The nanobody covered a patch of an acyl-CoA thioesterase from Phycisphaerae where largely hydrophobic strands, flanked by lysines, lie beside a glycine-rich loop with accessible backbone. All structures and binding outcomes here were computed, and none was measured in an assay.

Target sequence: MAPETKGGAAASAPTPNAPTPTRGATRVRVRYCECDSMGVAHHASYVPWLEIGRTELLRATGVSYRTLESHGVFLVIVKLDVRYRRPIRYDDVVEVRTSVVGGSRVKIEHEYELVVVERDGEVKEEAVAAAATTLACVDGEGRVKELPGWLVAEETKRPRDGETK

Starting nanobody: QVQLVESGGGLVRTGGSLRLSCAASGSLFDENIWKWYRQAPGLQREWIATILLYSPNRYASSVEGRFTGSRENEETVYLYLNNLEPEDTAVYYCEVTDLETEETYWGQGTQVTVSS

Numbering runs sequentially along each chain, not by an antibody scheme. At the start, the binder's I33, L52, Y54 and L99 covered the target's strands around V76, I77 and V78. Its D30 formed a salt bridge with the target's K79, while its E31 and E100 paired with the target's K107. The binder's W47, T50 and R58 hydrogen-bonded to the backbone of the target loop, from D139 to E141. This nanobody served as the first lead.

The first design swapped Y to F at position 54 and R to L at position 58, both in CDR2. The tyrosine had rested on the target's I77 and L80, while the arginine lay against F74 and bonded to the backbone of D139 and G140. Predicted affinity was essentially unchanged. The binder's F54 kept the tyrosine's contacts and L58 settled against the target's E141, suggesting that neither the hydroxyl nor the arginine's hydrogen bonds were indispensable.

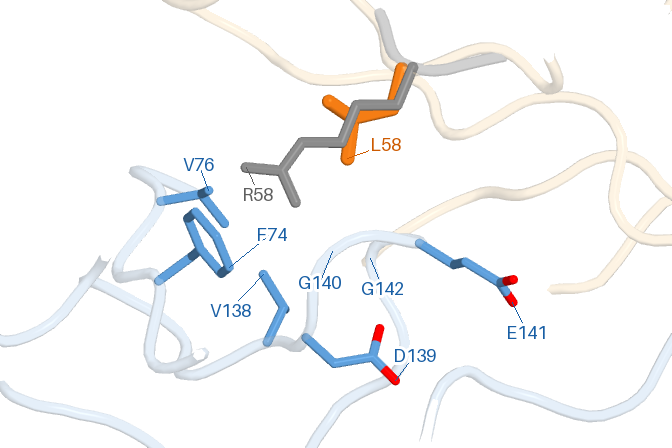
R to L at position 58, with the old side chain gray, the new one orange and target residues, including F74 and D139 to G142, blue. Only one of the repeated predictions is pictured each time, with dashes for its possible hydrogen bonds; the text follows the consensus of the predictions, so the two can differ.

The next design combined K to N at position 35, Y to F at position 54 and R to K at position 58. The binder's K35 had sat near the target's like-charged R143, with Y54 on the strand and R58 on the loop. It ranked far worse. K58 found no stable partner, N35 only grazed the target's R143, and F54 shifted toward its V78. Since the ring swap had been tolerated before, suspicion fell on the other two.

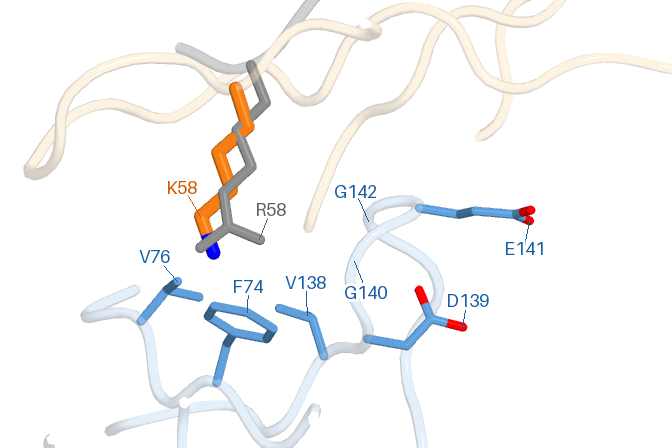
R to K at position 58, beside target F74 and V138 to G142.

E to D at position 31 came with R to S at position 58. The CDR1 glutamate had touched the target's V78 and K79, paired with K107 and hydrogen-bonded to T134; the arginine had held the loop. The predicted loss was large, and the binder could not be placed reliably. A shorter acid may fall short of those partners, though the serine could also have contributed.

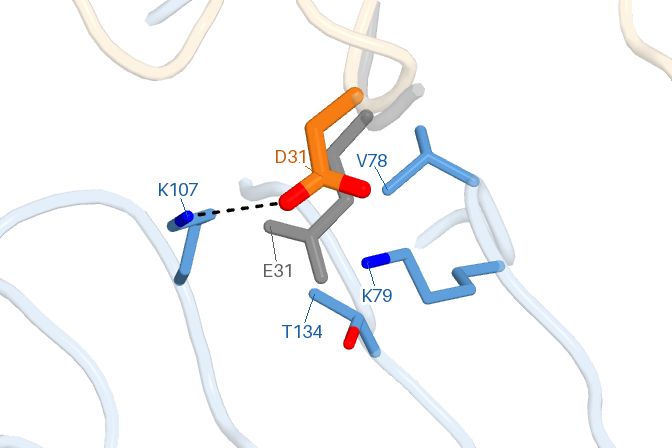
E to D at position 31, with target V78, K79, K107 and T134.

Then came S to D at position 55 and R to Q at position 58. The serine had no lasting contact, whereas the arginine spanned the target's F74 and loop. Predicted affinity increased, making this the current lead. D55 lay on the target's V76 and bonded to the backbone of I77, and Q58 bonded to the target's backbone at G142. Anchoring CDR2 to both strand and loop plausibly helped, but neither swap was tried alone here.

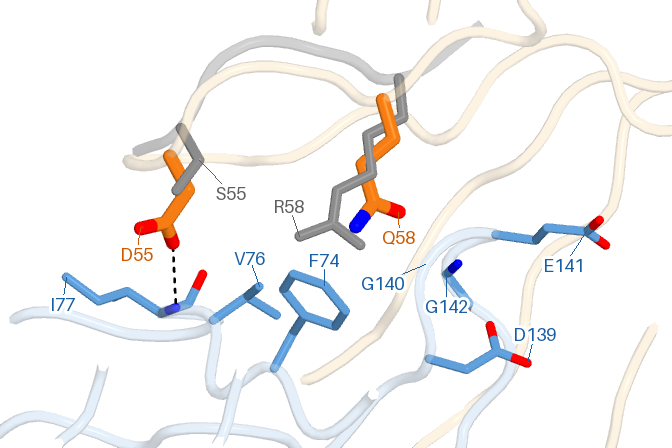
S to D at position 55 and R to Q at position 58, near target V76, I77 and G142.

Another design swapped L to V at position 52 and L to S at position 53, where the leucines had covered the target's V76 and V78 respectively. This brought a large predicted loss. The valine still reached V76, but the serine merely brushed I77, and the binder's Q58 lost its backbone bond. Smaller side chains probably left the hydrophobic strand less well buried.

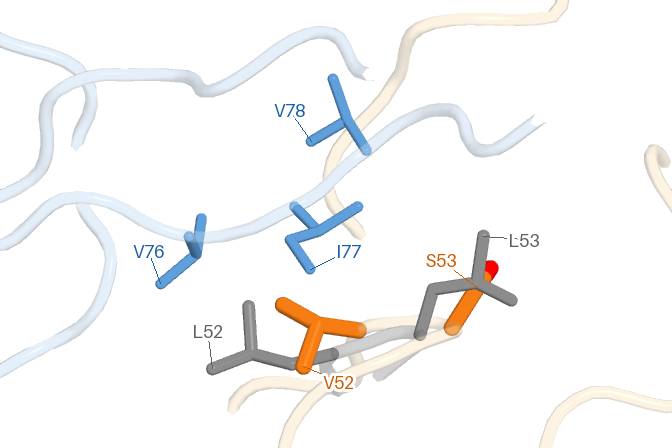
L to V at position 52 and L to S at position 53, over target V76, I77 and V78.

E to P at position 31 was paired with Q to F at position 58. The glutamate had engaged the target's K107 and T134, and the glutamine its G142 backbone. Predicted affinity decreased sharply. Proline retained only the contact with the target's V78, while the phenylalanine spread across F74, V138, G140 and G142. As the ring seemed well accommodated, losing the glutamate's salt bridge and hydrogen bond was the likelier cause.

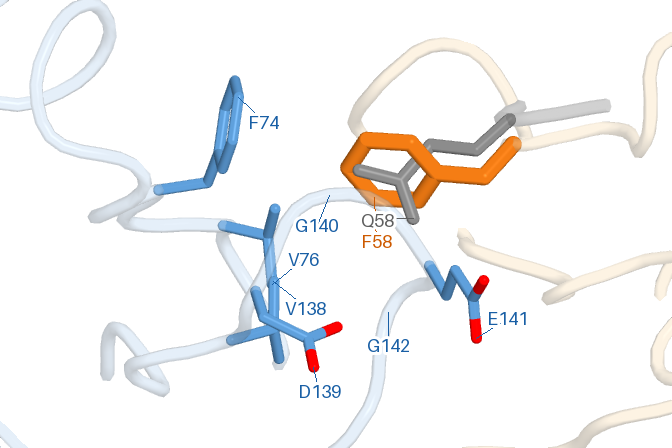
Q to F at position 58, with target F74, V138, G140 and G142.

The following design carried L to H at position 52 and Y to T at position 54, replacing side chains that met the target's V76 and its I77 and L80. It ranked about level with the current lead, which stayed. Histidine kept the V76 contact and threonine scarcely reached I77. Meanwhile the binder's L53 met the target's I77 and its Q58 gained bonds to the loop backbone, perhaps offsetting the missing tyrosine.

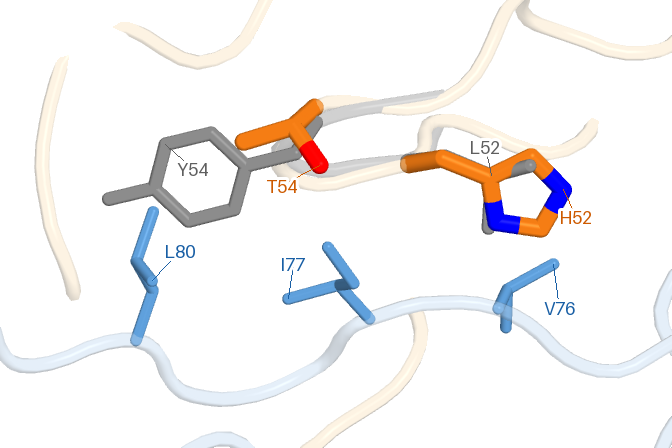
L to H at position 52 and Y to T at position 54, beside target V76, I77 and L80.

Next were D to N at position 30, N to G at position 32 and T to I at position 50. The aspartate had paired with the target's K79, the asparagine had skimmed V78, and the threonine had bonded to the E141 backbone. The design ranked worse. Neither new CDR1 residue held a contact, and the binder's E31 lost its bond to the target's T134. Isoleucine touched the target's G142 but has no hydroxyl to offer, so lost polar interactions may explain the decline.

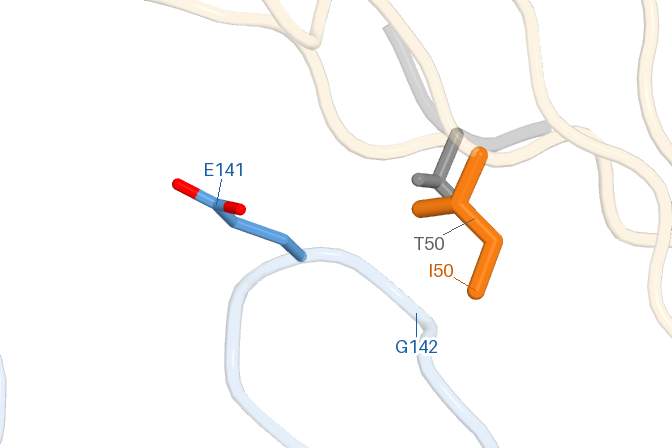
T to I at position 50, next to target E141 and G142.

A single swap followed, L to F at position 52, where leucine had leaned on the target's V76. It gave a predicted gain and became the current lead. The ring reached both V76 and V138 of the target, and the binder's Q58 added a bond to the D139 backbone. The benefit belonged to this swap, probably because a broader hydrophobic side chain fitted better between strand and loop.

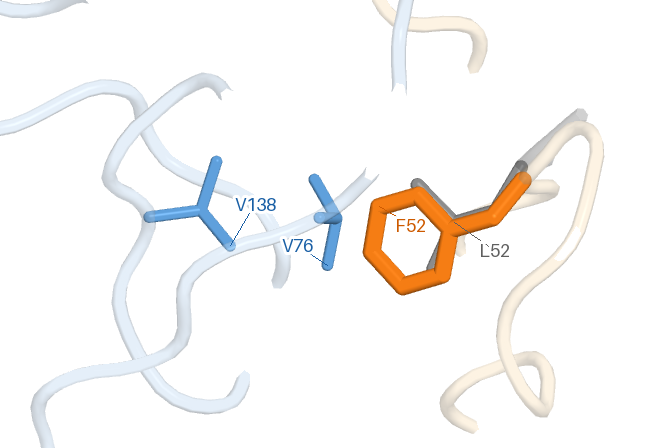
L to F at position 52, with target V76 and V138.

K to S at position 35, Y to L at position 54 and D to G at position 55 went in together. The lysine had touched the target's G142, the tyrosine I77 and L80, and the aspartate V76 and the I77 backbone. Predicted affinity decreased steeply, and no dependable binding geometry emerged. Glycine may have loosened CDR2 while removing its strand anchor, but the effects could not be separated.

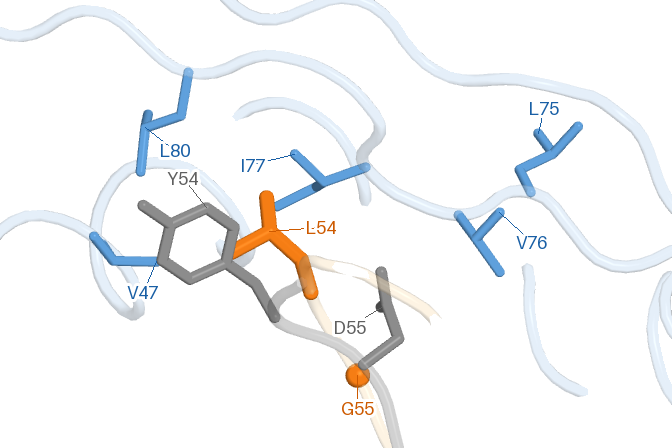
Y to L at position 54 and D to G at position 55, overlaid on the earlier pose near target V76, I77 and L80.

The next pair was D to S at position 55 and Q to M at position 58. The aspartate had bonded to the target's backbone at I77, and the glutamine at D139 and G142. The ranking hardly moved, and the current lead was kept. Serine preserved the strand bond, while methionine lay along the target's F74, G140 and E141. Nonpolar packing apparently could stand in for hydrogen bonding at the loop.

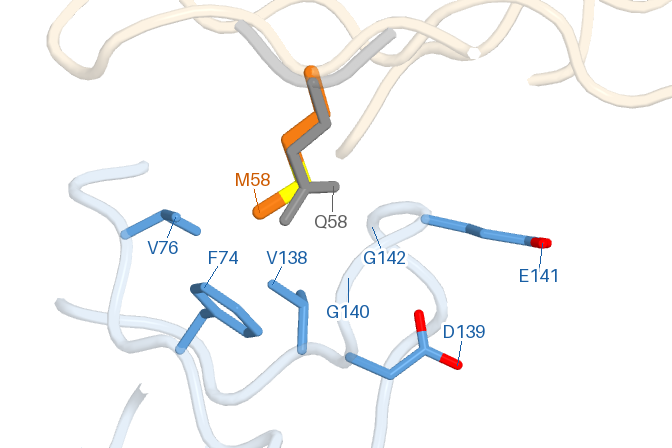
Q to M at position 58, alongside target F74, G140 and E141.

E to H at position 31 and Q to H at position 58 replaced, respectively, a partner of the target's K107 and T134 and a partner of its loop backbone. The result ranked far worse. With no trustworthy pose there were no contacts to interpret, although a mostly neutral histidine would be a poor substitute for an acid facing lysine.

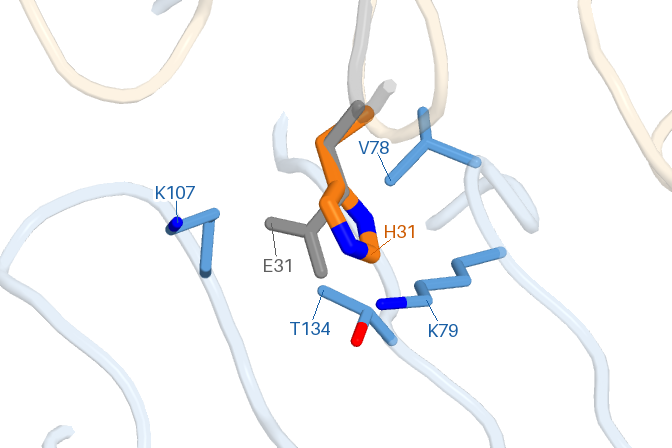
E to H at position 31, overlaid on the earlier pose with target V78, K79, K107 and T134.

E to Q at position 31 was tried with L to V at position 53. The glutamate had been salt-bridged to the target's K107, while the leucine now only skimmed I77 to K79. A large predicted loss followed, with the binder's placement uncertain. Glutamine keeps glutamate's length without its charge, which hinted that charge mattered, though the valine might share the blame.

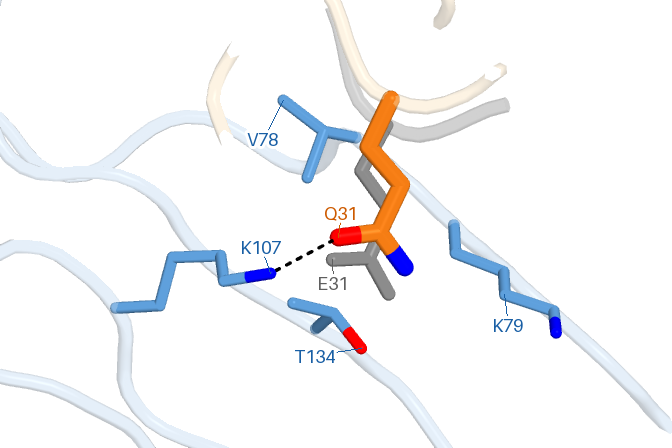
E to Q at position 31, among target V78, K79, K107 and T134.

Within CDR1, E to N at position 31 accompanied I to L at position 33. Both old residues had touched the target's V78, the glutamate also reaching K79, K107 and T134. Predicted affinity decreased. Both replacements contacted V78 alone, so the leucine did much the same job as before, and the asparagine's missing polar interactions looked more responsible.

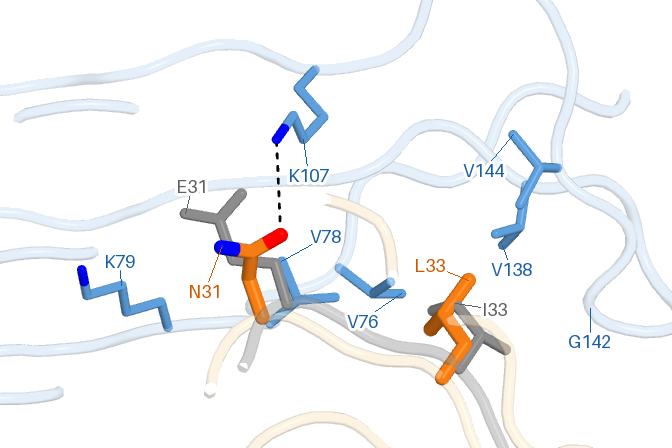
E to N at position 31 and I to L at position 33, near target V78, K79 and K107.

D to S at position 55 was then made by itself, at the residue that met the target's V76 and the I77 backbone. This design ranked far worse. Serine made only glancing contact with either, and the binder's K35 and F52 slipped off the target's G142 and V138. Serine had held the strand bond when position 58 was methionine, so it seemed a context-dependent anchor and aspartate a steadier one.

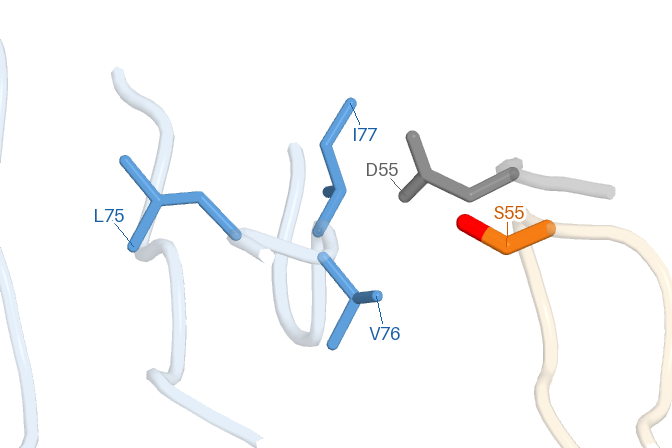
D to S at position 55, beside target L75, V76 and I77.

Another design joined F to S at position 29, W to M at position 34 and Q to F at position 58. Only the glutamine had steadily touched the target, along the loop from D139 to G142. Predicted affinity increased, and this became the current lead. The new ring covered the target's F74 and G140 to G142, while the binder's Y54 extended over the target's V78 and K79. Aromatic packing against flat, glycine-rich backbone was an attractive explanation, but the other swaps may have helped by reshaping CDR1.

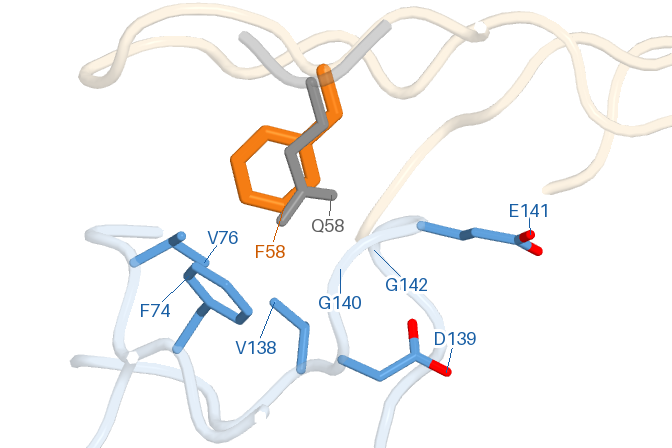
Q to F at position 58, shown with target F74 and V138 to G142.

T to S at position 50 changed a residue that had bonded to the target's E141 backbone and touched G142. There was no clear predicted gain or loss, so threonine stayed. Serine kept the hydrogen bond and gave up the packing, suggesting that the methyl group mattered little.

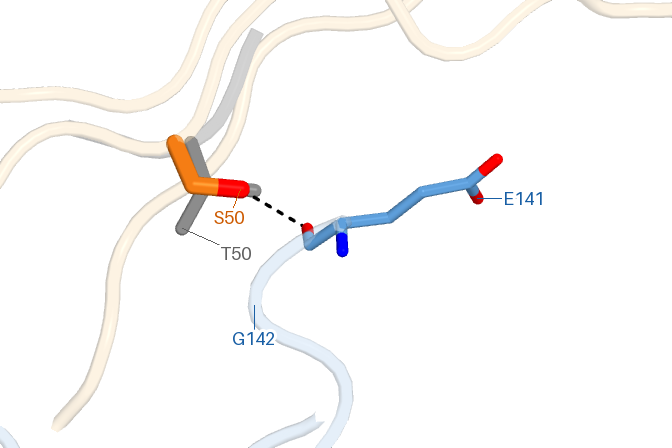
T to S at position 50, with target E141 and G142.

The best design overall carried F to S at position 29, W to M at position 34, L to F at position 52, S to D at position 55 and R to F at position 58, the last by way of glutamine. It ranked far better than the start, and its interface was predicted with confidence.

Final nanobody: QVQLVESGGGLVRTGGSLRLSCAASGSLSDENIMKWYRQAPGLQREWIATIFLYDPNFYASSVEGRFTGSRENEETVYLYLNNLEPEDTAVYYCEVTDLETEETYWGQGTQVTVSS

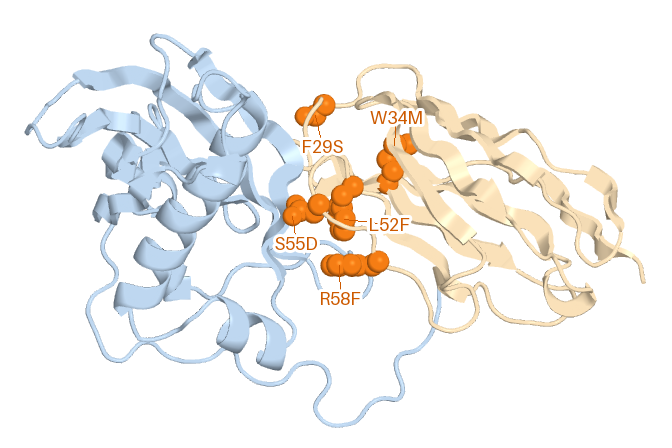
The final complex, with the target pale blue, the binder pale orange and side chains that differ from the start as orange spheres.

Against this target, the predictions favored acids facing the lysines, hydrophobic cover over the strands and hydrogen bonds to exposed backbone. On the binder, that meant D30 and especially E31; every design replacing E31 ranked worse, although each also carried another swap. The binder's I33, Y54 and L99 covered the strands, with phenylalanine preferred over leucine at position 52 and some latitude at position 54. Aspartate at position 55 was the steadiest anchor to the target's I77 backbone, and W47 and a small hydroxyl side chain at position 50 held the target's loop. Position 58 accepted varied chemistry, with phenylalanine in the best combination. The predictions disfavored shortening or neutralizing the CDR1 acids, shrinking positions 52 and 53 together, and giving up D55 without a compensating swap. Both designs that replaced the binder's K35 also ranked far worse, though its own part remained unresolved.